Substitutions in a minibinder against the sulfur carrier protein ThiS

The target, ThiS from Bacteroidota (possibly one domain of it): MQAFDNTDTGEHITVHVNDQIHRVQSGYSVSDLIRQLSLEARQGIALAVNSDVIPLSDWNRTLLNDRDHILIIHATQGG

The starting binder, 73 residues long: SKNERRVLRMAARKHRKRIASIMEEKGGFDPSAIMKVAKELSKEYGLSAMGLFFALIEAGEEEIERRKRGEPQ

Backbone model:
Amino acid sequence: MQAFDNTDTGEHITVHVNDQIHRVQSGYSVSDLIRQLSLEARQGIALAVNSDVIPLSDWNRTLLNDRDHILIIHATQGG
Amino acid sequence: SKNERRVLRMAARKHRKRIASIMEEKGGFDPSAIMKVAKELSKEYGLSAMGLFFALIEAGEEEIERRKRGEPQ
Repeated sequence: MQAFDNTDTGEHITVHVNDQIHRVQSGYSVSDLIRQLSLEARQGIALAVNSDVIPLSDWNRTLLNDRDHILIIHATQGG
Repeated sequence: SKNERRVLRMAARKHRKRIASIMEEKGGFDPSAIMKVAKELSKEYGLSAMGLFFALIEAGEEEIERRKRGEPQ
């Protein structure tokens, strides 16, 4: 009986977003994560996965892996 | 913020060799050329152009120092 346990690696994975644990569906992209966090309408968001900053144009095709570390920031205006 | 500085550094370091080359060009440091790169990357990554400008200078200086020490990439 392991359907509800984190050992079900085929359906959900665990990621860290700004040092907080989140569960997301296996196969999620960065764009999917942004939508889950309700951030898709915000401007000035930048994102890194495992110390690799992901260009905005790549968010749809960058897949998340179990235990990925994600930093989401709101870029300072005034550049 | 601390996380913004980390992400700025991550992005800037991807371009450290490009910036180091700009800094070593005849005539010395060229802030306008570095600001042009910063604006490019700001559009690409969604990061602050001013934040990137300073982070790029830092990354370029680190690369120049690495070359003086003879470290591989």

The site on ThiS comprised strand residues Ile45, Ala46, Ala48, Leu71 and Ile73, the loop from Ser51 to Pro55, the helical Leu56, and loop residues Asn18, Gly44 and Ala75. All structures and binding outcomes here were computed, and none was measured. Each step substituted binder residues in the template, meaning the best design up to then, and was compared with it.

The first step changed methionine 10 to alanine, and predicted affinity fell. From the binder's first helix, Met10 had rested against target Ser51 and Val53. The variant could not be placed reliably, perhaps because a methyl group is too short to cover that patch. The template stayed.

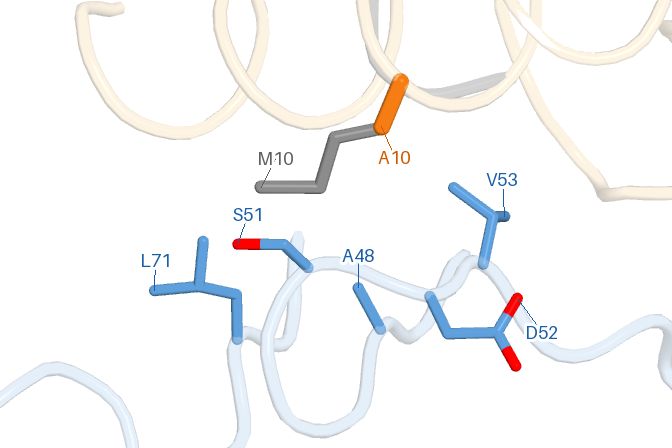
Methionine 10 to alanine near target Ser51 and Val53, with the old side chain gray, the new one orange and target residues blue. Here and below, any dashes link polar atoms that lie close in one sampled model; the text counts only contacts that most of the models share.

Lysine 39 to arginine was predicted to be harmless, but brought no gain and was not kept. This second-helix position retained its positive charge and had no lasting contact with ThiS in either form.

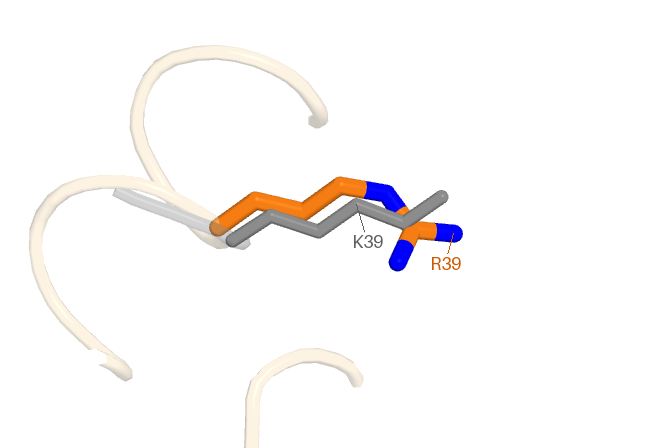
Lysine 39 to arginine, with no target residue close enough to draw.

Next, glutamate 4 to lysine, arginine 6 to phenylalanine, glutamate 44 to glutamine and glycine 46 to lysine together scored far below the template. Glu4 had lain against target Ile73 and hydrogen-bonded to Thr76, while Glu44 had met target Pro55 and bonded backbone to backbone with Leu56. Arg6 and Gly46 had only grazed ThiS. No dependable complex emerged, and no single substitution could be blamed.

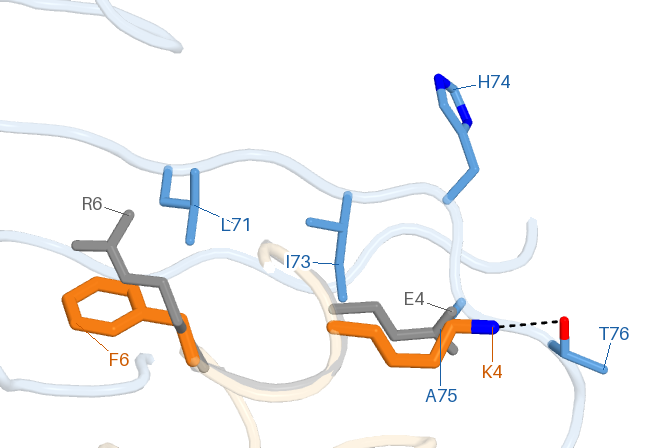
Glutamate 4 to lysine and arginine 6 to phenylalanine near target Leu71, Ile73 and Thr76.

Lysine 14 to glutamine, glutamate 44 to lysine, leucine 47 to phenylalanine and methionine 50 to isoleucine gave what was expected to be a much weaker binder, with an uncertain position on ThiS. Glutamine could not replace Lys14's salt bridge to target Asp52. The set also reversed a charge beside target Pro55 and put a ring where Leu47 had met target Ala46, any of which might have mattered. Met50 had been peripheral.

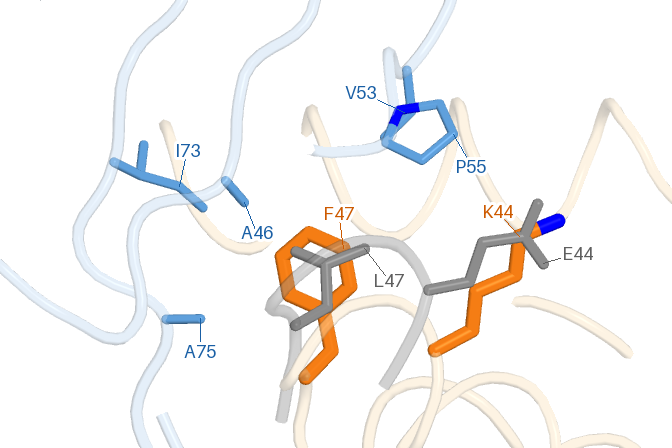
Leucine 47 to phenylalanine and glutamate 44 to lysine near target Ala46, Val53 and Pro55.

With valine 7 to proline and glutamate 44 to glycine, predicted affinity fell sharply and no reliable pose remained. Val7 had nestled among target Val53, Leu71 and Ile73. Proline and glycine both tend to destabilize helices, so the pair may have disturbed both helices facing ThiS. The starting design remained the template.

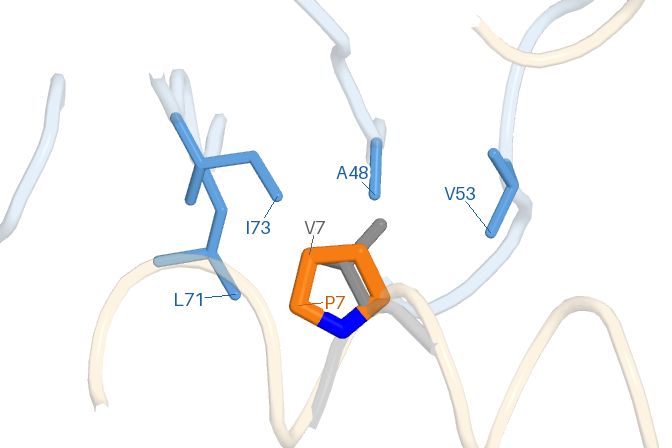
Valine 7 to proline, laid onto the earlier pose, near target Val53, Leu71 and Ile73.

Glutamate 4 to valine with alanine 11 to leucine was predicted to be helpful, and became the template. Val4 kept the contact with target Ile73 but gave up the hydrogen bonds to Thr76, and Leu11 brought a larger side chain to target Val53. Binder Leu47 also gained contact with target Ile73, while Lys14 lost its hydrogen bond to the target's Val53 backbone. Fuller nonpolar coverage plausibly outweighed the lost bonds, though neither substitution was tested alone.

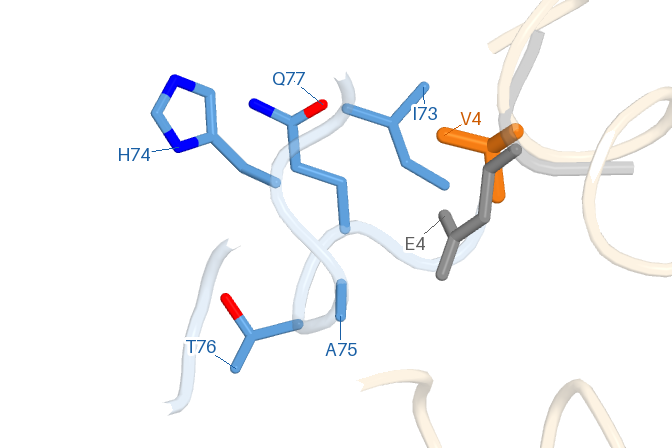
Glutamate 4 to valine near target Ile73 and Thr76.

Asparagine 3 to aspartate with valine 4 to alanine scored level with the template and was not adopted. Residue 3 stayed at the fringe, Ala4 only brushed target Ile73, and binder Leu47 lost its contact there. Close packing from position 4 therefore seemed dispensable.

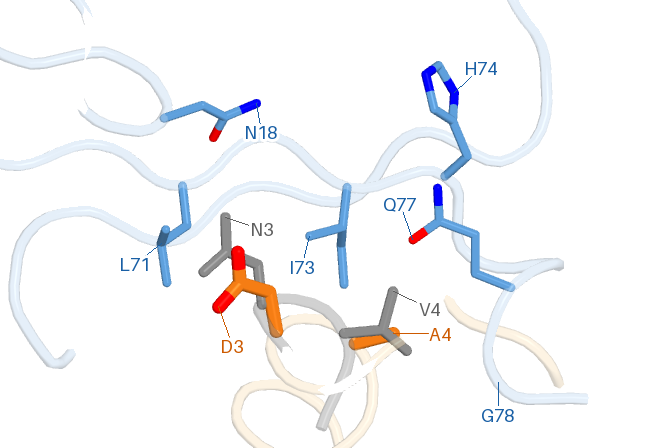
Valine 4 to alanine and asparagine 3 to aspartate near target Asn18, Leu71 and Ile73.

Predicted affinity rose with leucine 47 to threonine, which was carried forward. In the loop after the binder's second helix, leucine had pressed against target Ala46 and Ile73, whereas threonine only skimmed Ala46 and Ala75. Reduced contact does not explain a gain, although a smaller, more polar residue may have suited the loop better.

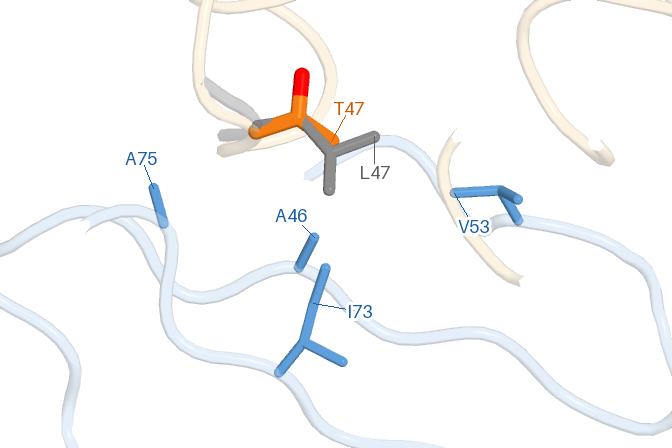
Leucine 47 to threonine near target Ala46, Ile73 and Ala75.

Lysine 14 to isoleucine plus tyrosine 45 to isoleucine was predicted to be very harmful, leaving no trustworthy pose. The pair removed both the salt bridge to target Asp52 and the ring that had spanned target Val53, Ile54 and Pro55. Isoleucine offers neither a charge nor a broad flat face, so either loss could have contributed.

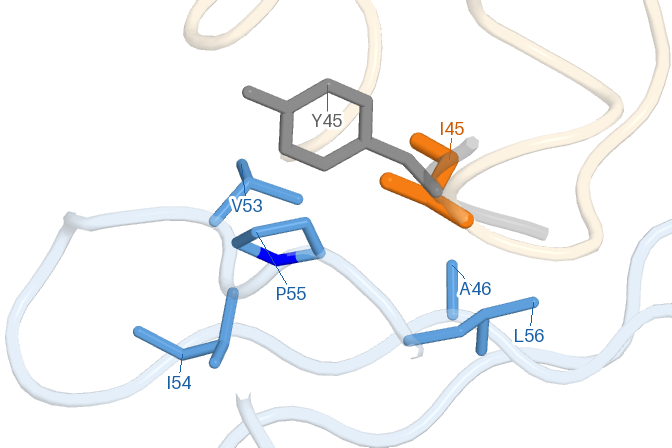
Tyrosine 45 to isoleucine, laid onto the earlier pose, near target Val53, Ile54 and Pro55.

Lysine 36 to glutamate left predicted affinity about unchanged, and the template stood. This second-helix position made no persistent contact with ThiS with either charge.

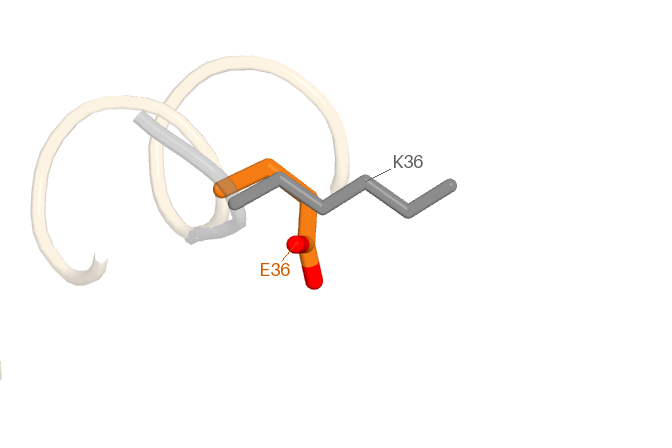
Lysine 36 to glutamate, with no target residue within drawing range.

Phenylalanine 29 to proline, serine 32 to proline, lysine 36 to glutamate and glutamate 63 to asparagine together scored above the template and replaced it. None held a contact with ThiS before or after, so contacts did not explain the gain. Prolines in the loop at 29 and early in the second helix at 32 might have stiffened the binder, but only Glu36 had been tried alone, with little effect.

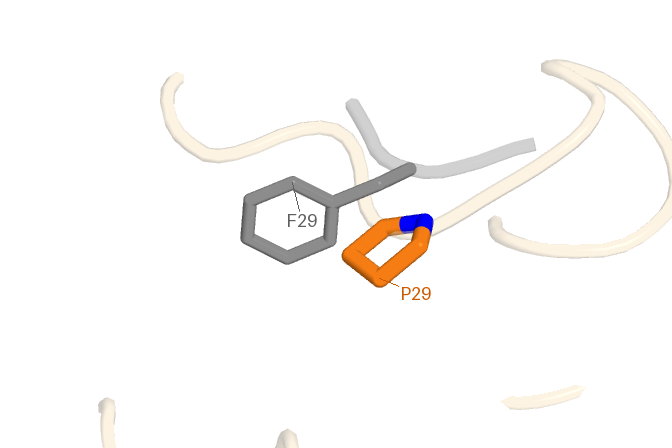
Phenylalanine 29 to proline, with no target residue near enough to show.

After aspartate 30 to valine and lysine 39 to arginine, predicted affinity fell steeply, and the pair was dropped. Neither position engaged ThiS. Binder Lys14 regained its hydrogen bond to the target's Val53 backbone, and binder Gly46 formed a backbone bond with target Ile45, so extra hydrogen bonds did not guarantee a better prediction.

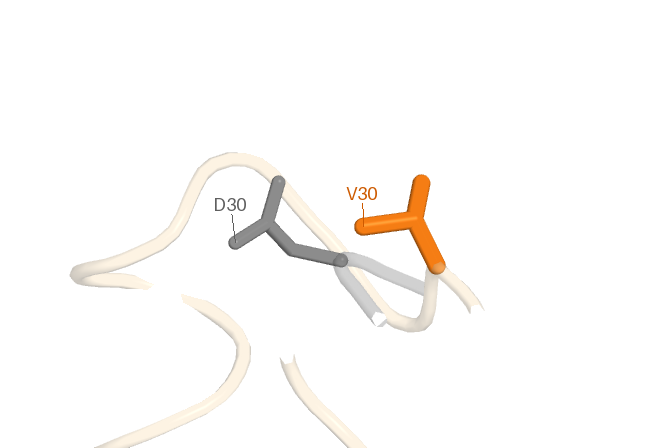
Aspartate 30 to valine, with no target residue close enough to draw.

Asparagine 3 to aspartate, proline 29 back to phenylalanine, tyrosine 45 to phenylalanine and glutamate 58 to arginine scored far below the template and gave no credible complex. Only Tyr45 had been firmly in the interface, against target Val53, Ile54 and Pro55. Its hydroxyl may have mattered, but so might undoing Pro29 or reversing a charge in the third helix.

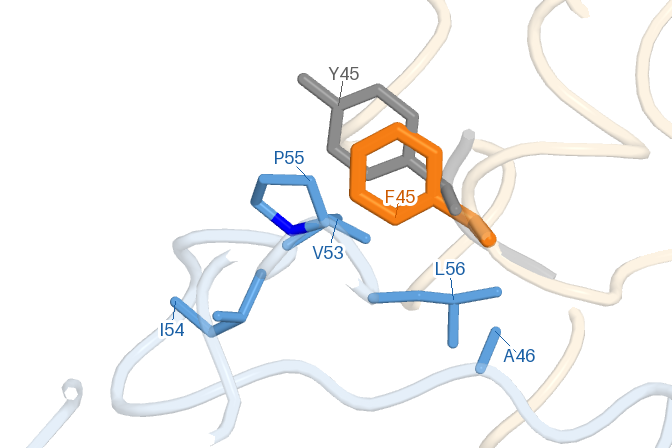
Tyrosine 45 to phenylalanine, laid onto the earlier pose, near target Val53, Ile54 and Pro55.

Lysine 39 to arginine, tried alone on the current template, was again predicted to be harmless and was not retained. The position still had no stable contact with ThiS.

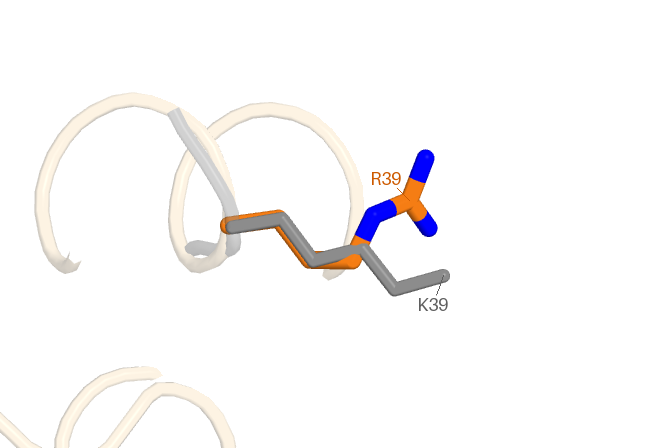
Lysine 39 to arginine, with no target residue within drawing range.

Aspartate 30 to valine alone was expected to make a weaker binder, though the drop was smaller than alongside Arg39. This pointed to Val30 as the main liability in that pair. Neither aspartate nor valine engaged ThiS here, so the cause may have been internal: aspartate just before a helix often caps it, which valine's side chain cannot do.

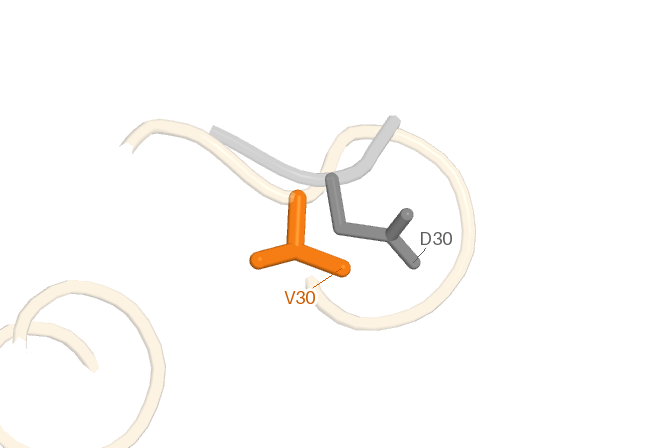
Aspartate 30 to valine, with no target residue near enough to show.

Leucine 11 to tyrosine scored far below the template, and the variant found no reliable placement. Leucine had sat against target Val53, as alanine had before it, so the large, rigid ring was probably too much for that space.

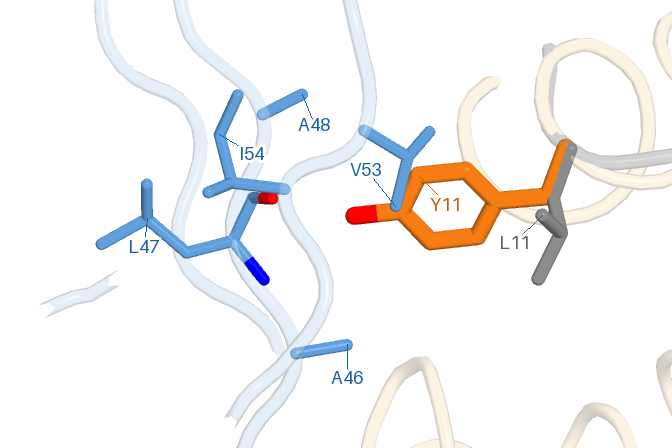
Leucine 11 to tyrosine, laid onto the earlier pose, near target Ala46, Ala48 and Val53.

The best design overall carried Val4, Leu11, Pro29, Pro32, Glu36, Thr47 and Asn63. It had a confidently modelled interface and was expected to be a much stronger binder than the start.

Its sequence: SKNVRRVLRMLARKHRKRIASIMEEKGGPDPPAIMEVAKELSKEYGTSAMGLFFALIEAGEENIERRKRGEPQ

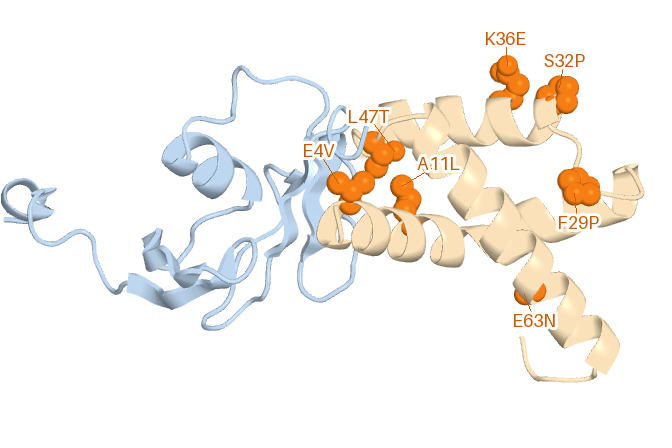
The final complex, with ThiS pale blue, the binder pale orange and side chains that differ from the start as orange spheres.

For this target, the predictions favored nonpolar coverage of Val53, Leu71 and Ile73 from the binder's first helix: a small nonpolar residue at 4, valine at 7, methionine's reach at 10 and leucine at 11, with Arg6 also lying against target Leu71. The best design kept Lys14 paired with target Asp52, Tyr45 across target Val53 to Pro55, and Glu44's backbone bonded to target Leu56, although these three were only ever changed alongside other residues. Threonine was preferred to leucine at binder position 47. The predictions argued against alanine at 10, tyrosine at 11, valine in place of Asp30 and, less certainly, helix-breaking residues at 7 and 44.